Side-chain changes in a nanobody against a bacterial hydrolase

The target was a bacterial SGNH/GDSL hydrolase family protein, or possibly one domain of it.

Target sequence: DLIILQGTDDDWLHGYWAGVPIGTDKTDTKTFYGAFCSAIEVIRKNNPDSKILVMTATRQCPMSGTTIRRKDTDKNKLGLTLEDYVNAQIRACSELDVPVFDAYHTDYFKPYNPAFRKASMEDGLHPNEKGHEVIMY

Starting nanobody, numbered sequentially along the chain: QVQLQESGGGLVQAGGSLRLSCAASGSTSGIDFMGWYRQAPGKQREFVAISVFEFTLYAGSVKGRFTISRDNAKNTVYLQMNSLEPEDTAVYYCNVQIRARNYWGQGTQVTVSA

None of these binders was made or assayed; all structures and binding effects were predicted.

The first candidate carried D32I, E54Q and Y58R and was predicted to be strongly deleterious relative to the starting design, the initial reference. Binder D32 in CDR1 had rested against target P99, while E54 and Y58 in CDR2 had only grazed target Y137 and Y108. The variant could not be placed reliably on the target, so the cause remained unclear.

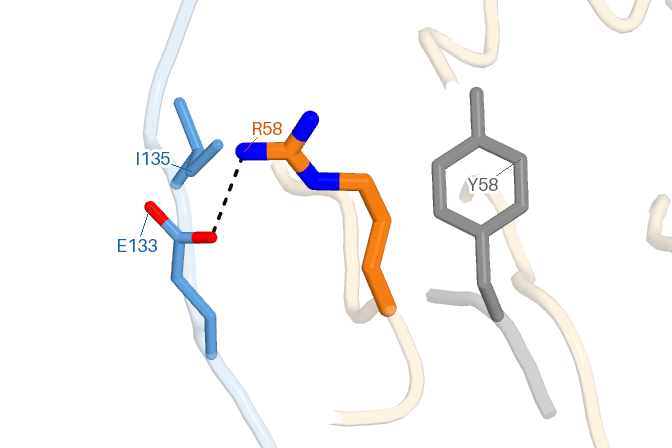
Y58R beside target E133 and I135, with the old side chain in gray, the new one in orange and target residues in blue. Each close-up shows one of several predicted models, with close polar atoms joined by dashes; the text follows the consensus of the predictions, so the two can differ.

With D32F, F53W and L57Y, the binder came out far behind in the prediction. All three side chains grew, including F53 in CDR2, which had lain against target L2 and K51, and L57, which had brushed target V134. Crowding was possible, but no dependable binding geometry emerged to show it.

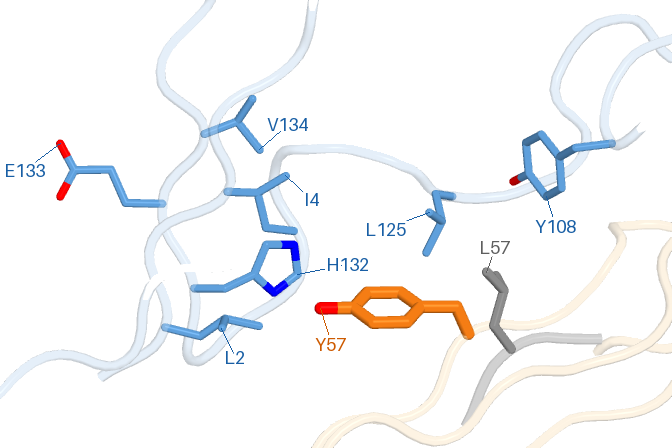
L57Y with target residues including Y108, H132 and V134.

D32E, V52H and F55L together were predicted to be highly deleterious. In CDR2, V52 had contacted target L53, and F55 had covered target L2 and Y137. A polar histidine may have suited the leucine surface poorly, although the new arrangement was too uncertain to confirm this.

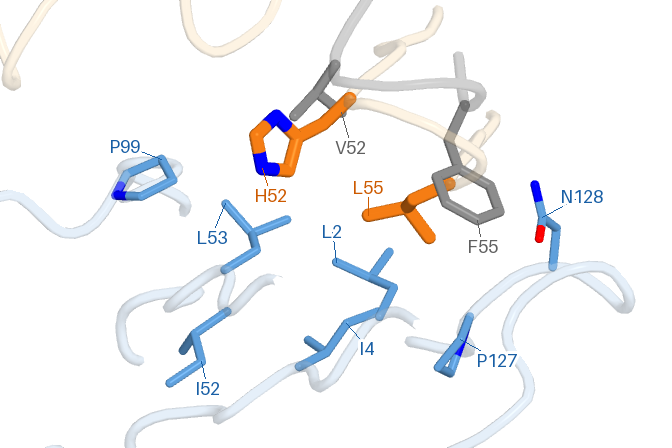
F55L and V52H near target L2, I4, L53 and P99.

The pairing of L57V with A100M fell far behind in the prediction. It shortened a peripheral CDR2 side chain and lengthened the CDR3 alanine that had sat against helical S94 of the target. Methionine may have lacked room there, but the complex was unresolved.

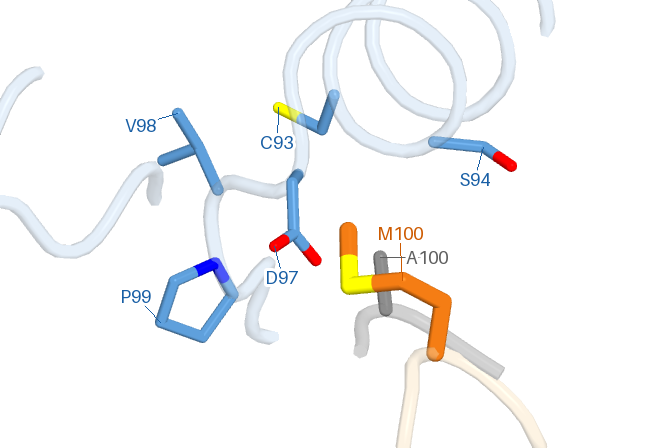
A100M beside target C93, S94 and D97.

A candidate with D32E and R99Y was predicted to be severely deleterious. Binder R99 in CDR3 had formed a salt bridge with target D97, which neutral tyrosine could not reproduce, and the acid beside target P99 became longer. The lost charge pair was a plausible cause, though no trustworthy pose supported it.

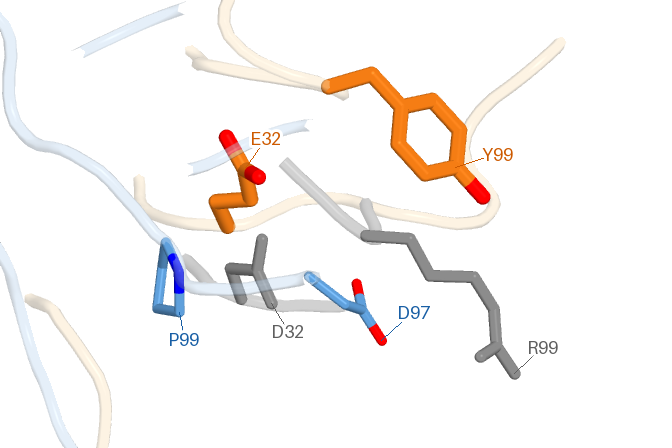
D32E and R99Y with target D97 and P99.

F55R with A100W left the binder far behind in the prediction, again with an uncertain placement. A charge replaced the ring against target L2 and Y137, and a bulky indole replaced the methyl group against target S94. Either might have been hard to accommodate.

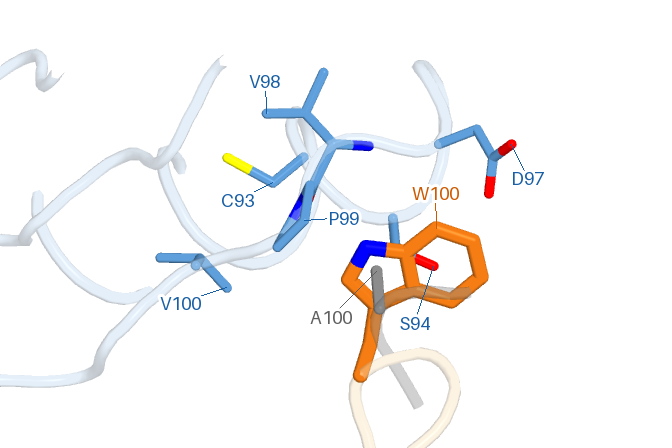
A100W near target C93, S94, D97 and V100.

The predicted effect of F53V and L57V was strongly deleterious. Valine offered less reach toward target L2 and K51 from position 53, and toward target V134 from position 57. Lost nonpolar contact was a reasonable inference, but the variant's own contacts could not be established.

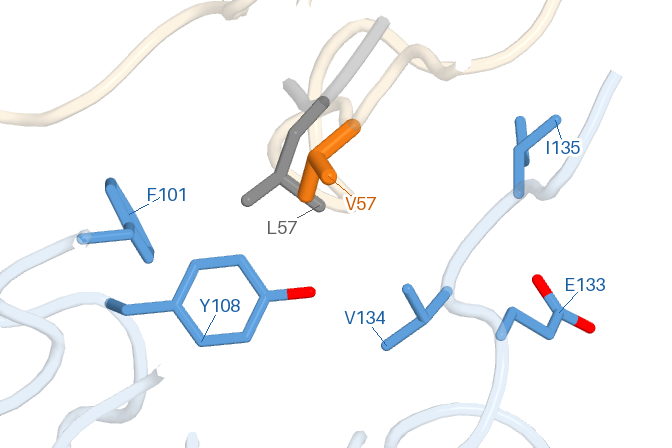
L57V with target F101, Y108 and V134.

Combining D32L, F53R and L57P also put the binder far behind in the prediction. Leucine removed the charge beside target P99, arginine replaced the ring next to target L2 and K51, and proline restricted the CDR2 backbone. Without a credible pose, these effects could not be separated.

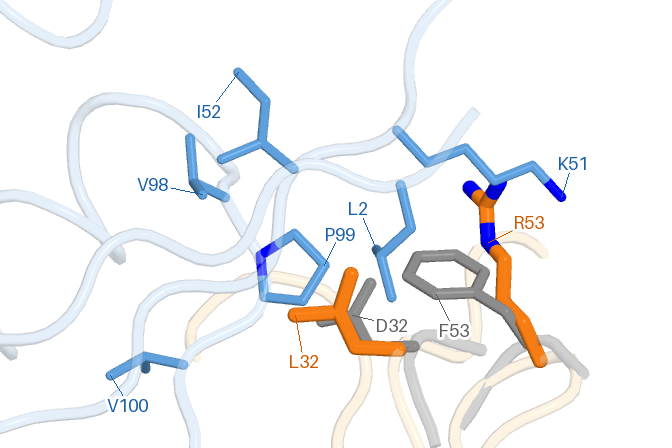
F53R and D32L, laid onto the earlier design's pose, near target L2, K51 and P99.

R99N and A100S were jointly predicted to be deleterious. Asparagine could not maintain the salt bridge to target D97, and serine added a hydroxyl where alanine had met target S94. The binding mode was again uncertain, and the starting design remained the reference.

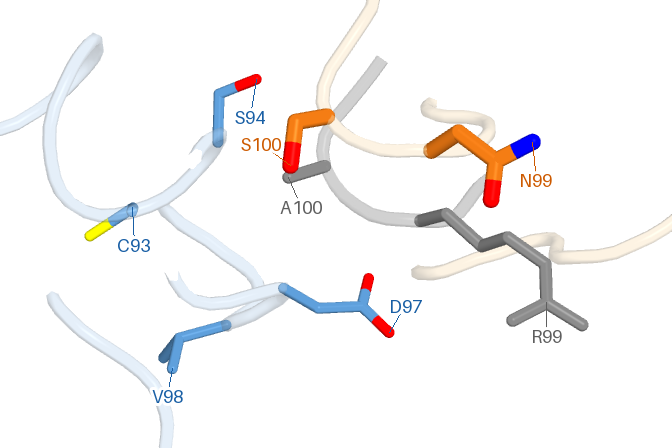
A100S and R99N beside target S94 and D97.

The candidate bearing F53R and F55L came out behind in the prediction. Arginine kept the contact with target K51 and added a salt bridge and a backbone hydrogen bond to target D1, but left L2. Leucine retained the contacts with target L2 and Y137, while binder F33 and V52 gained contact with target L53 and L2, respectively. Polar bonds to a probably exposed chain end may have been poor compensation for two aromatic rings.

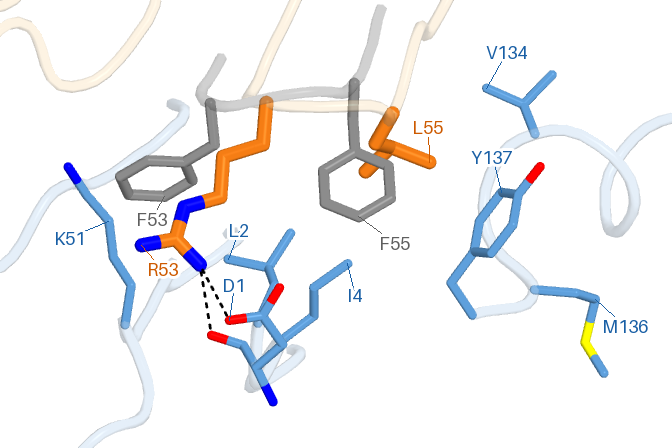
F55L and F53R with target D1, L2, K51 and Y137.

Together, F53I, F55L and L57M were predicted to be about neutral, and the reference was kept. In a shifted pose, I53 held target K51 but lost L2, and L55 kept target L2 while exchanging Y137 for H132. Binder M57, at a formerly marginal position, reached target M55 and Y108, which may have offset the smaller side chains elsewhere.

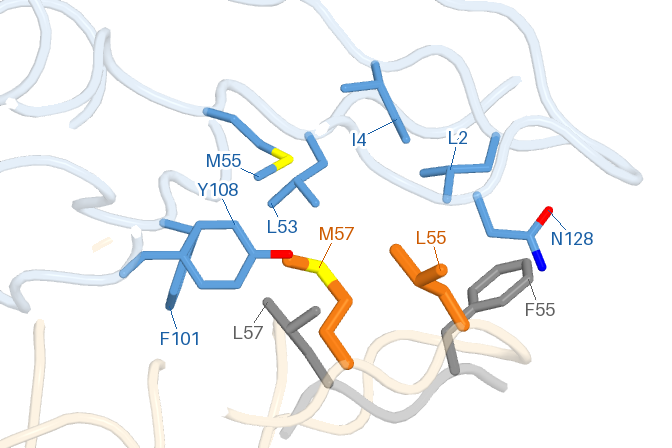
F55L and L57M among target L2, M55, F101 and Y108.

F53W, T56S and Y58I were predicted to be beneficial, and this candidate became the reference. Tryptophan preserved the contacts with target L2 and K51 and extended to I52, L53 and P99. Binder positions 56 and 58 stayed marginal, now skimming the region of target I135 and Y137. The broad indole, spanning strand and loop residues, was the likeliest contributor, although it was not isolated and had fared poorly alongside D32F and L57Y.

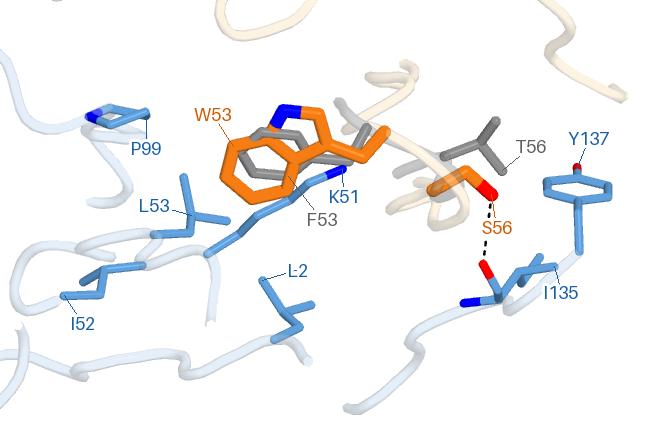
F53W and T56S with target L2, K51, L53, P99 and Y137.

Adding G30S and I58M brought the binder out ahead in the prediction, and both were carried forward. Position 30 in CDR1 made no lasting target contact before or after, and position 58 traded faint contact with target I135 and Y137 for faint contact with Y108. A salt bridge between binder E54 and target K51 disappeared. The contacts did not explain the gain.

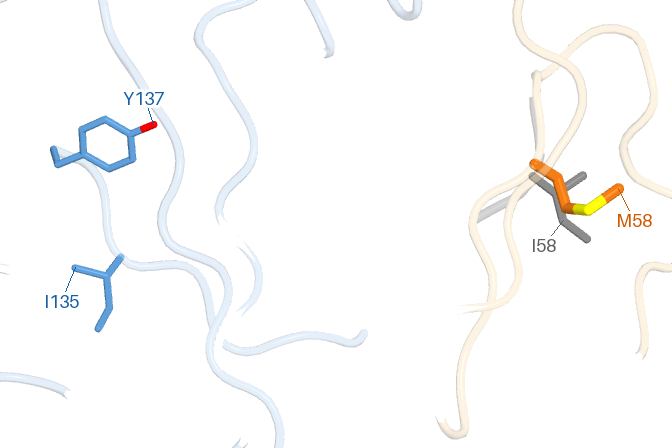
I58M near target I135 and Y137.

M58I with A100D was predicted to be deleterious. Isoleucine lost the light touch on target Y108. Binder A100 had lain loosely by target C93, S94, V98 and V100; aspartate bonded to the target V100 backbone but brought its negative charge close to target D97. The pose shifted and binder Q97 lost its packing against V100, consistent with repulsion outweighing the new hydrogen bond.

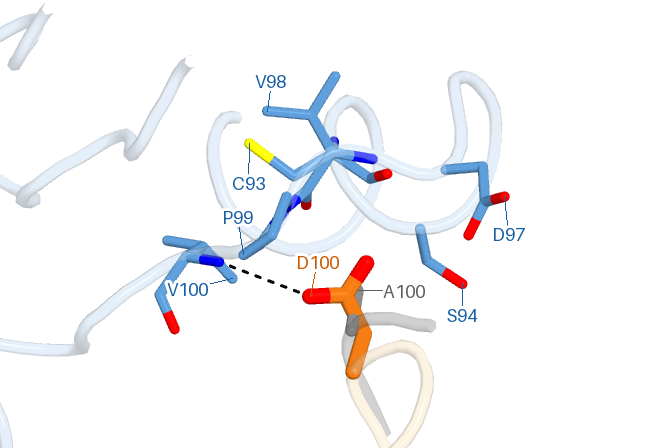
A100D beside target S94, D97 and V100.

F33L and F55W came out behind in the prediction. Binder F33 in CDR1 had fitted against target L53, V100 and F101, whereas leucine only skimmed L53 and V100. Tryptophan widened the contact at position 55 from target L2 to I4, L53 and H132 as well. The loss of the ring at 33 may have outweighed that expansion.

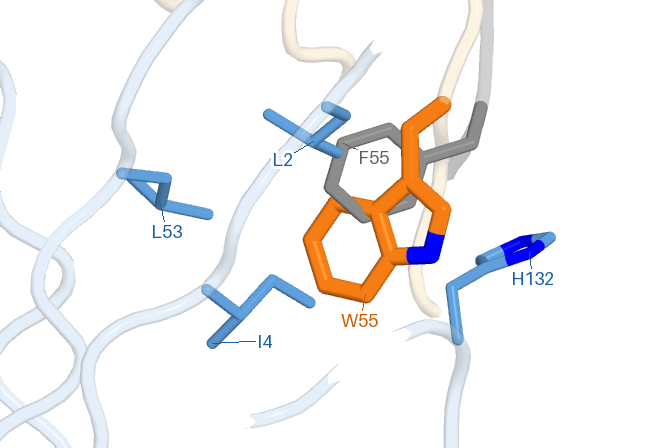
F55W with target L2, I4, L53 and H132.

The changes F33Y and V52A were predicted to be beneficial and entered the reference. Tyrosine kept the contacts with target L53, V100 and F101 and added a hydrogen bond to the V100 backbone, presumably through its hydroxyl. Position 52 remained in slight contact with target L53, now also L2, while binder F55 gained target I4, L53 and M55. The smaller alanine may have let that ring settle closer, but neither change was tried alone.

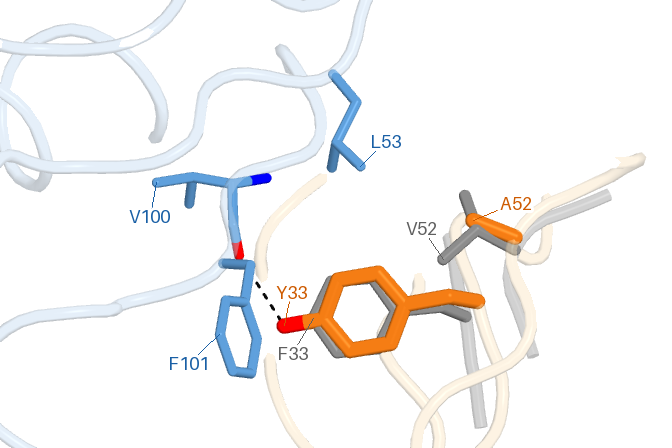
F33Y and V52A near target L53, V100 and F101.

A candidate with Y33N, S56K and L57F was predicted to be strongly deleterious. Asparagine kept the hydrogen bond to target V100 but lost the ring's nonpolar contacts. Position 56, formerly just grazing target E129, now met I135 and Y137, with a main-chain hydrogen bond to I135. Phenylalanine added target L53 and V134 to the F101 and Y108 contacts that L57 had by then acquired. The pose shifted, and framework Y37, Q44 and R45 gained hydrogen bonds, but binder F47, W53 and F55 lost target F101, L2 and M55, respectively. The new contacts apparently could not replace the original aromatic packing.

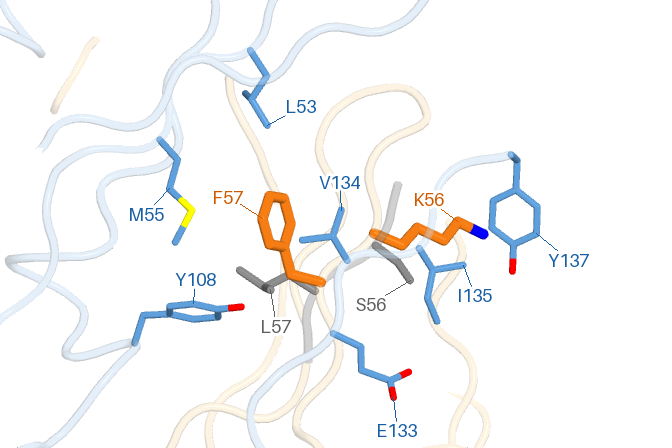
L57F and S56K with target L53, Y108, V134, I135 and Y137.

The best design therefore carried G30S, F33Y, V52A, F53W, T56S and Y58M. It came out far ahead of the start in the prediction, with a confidently modelled interface.

Final sequence: QVQLQESGGGLVQAGGSLRLSCAASGSTSSIDYMGWYRQAPGKQREFVAISAWEFSLMAGSVKGRFTISRDNAKNTVYLQMNSLEPEDTAVYYCNVQIRARNYWGQGTQVTVSA

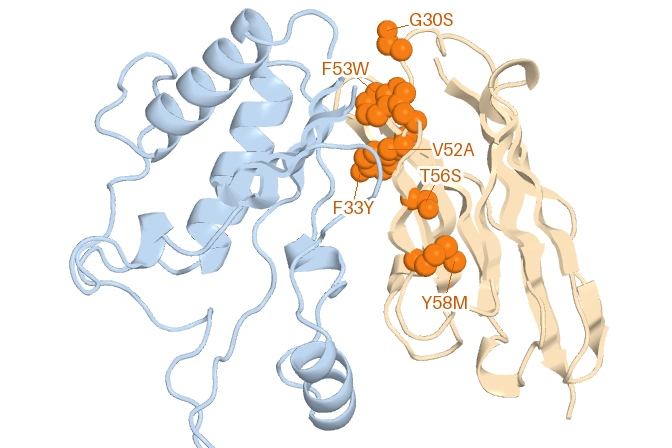
The final complex, with the target in pale blue, the binder in pale orange and side chains differing from the start as orange spheres.

Overall, the predictions favored aromatic coverage of the target's nonpolar strand and loop residues. At binder position 33, they favored tyrosine, which both covered target L53, V100 and F101 and bonded to the V100 backbone. Tryptophan at 53 spanned target L2, K51 and P99, and phenylalanine at 55, with a small residue at 52, covered target L2, I4, L53 and M55. Nonpolar binder F47, I50 and L57 gathered around target F101 and Y108, supported by Y37 against target T106 and Q97 bonded to the V100 backbone. The predictions also favored keeping binder D32 by target P99 and R99 by target D97, though neither was changed alone. They disfavored combinations that removed the ring at 33, put arginine at 53 or 55, or placed bulky or acidic side chains at 100, even when new polar bonds formed.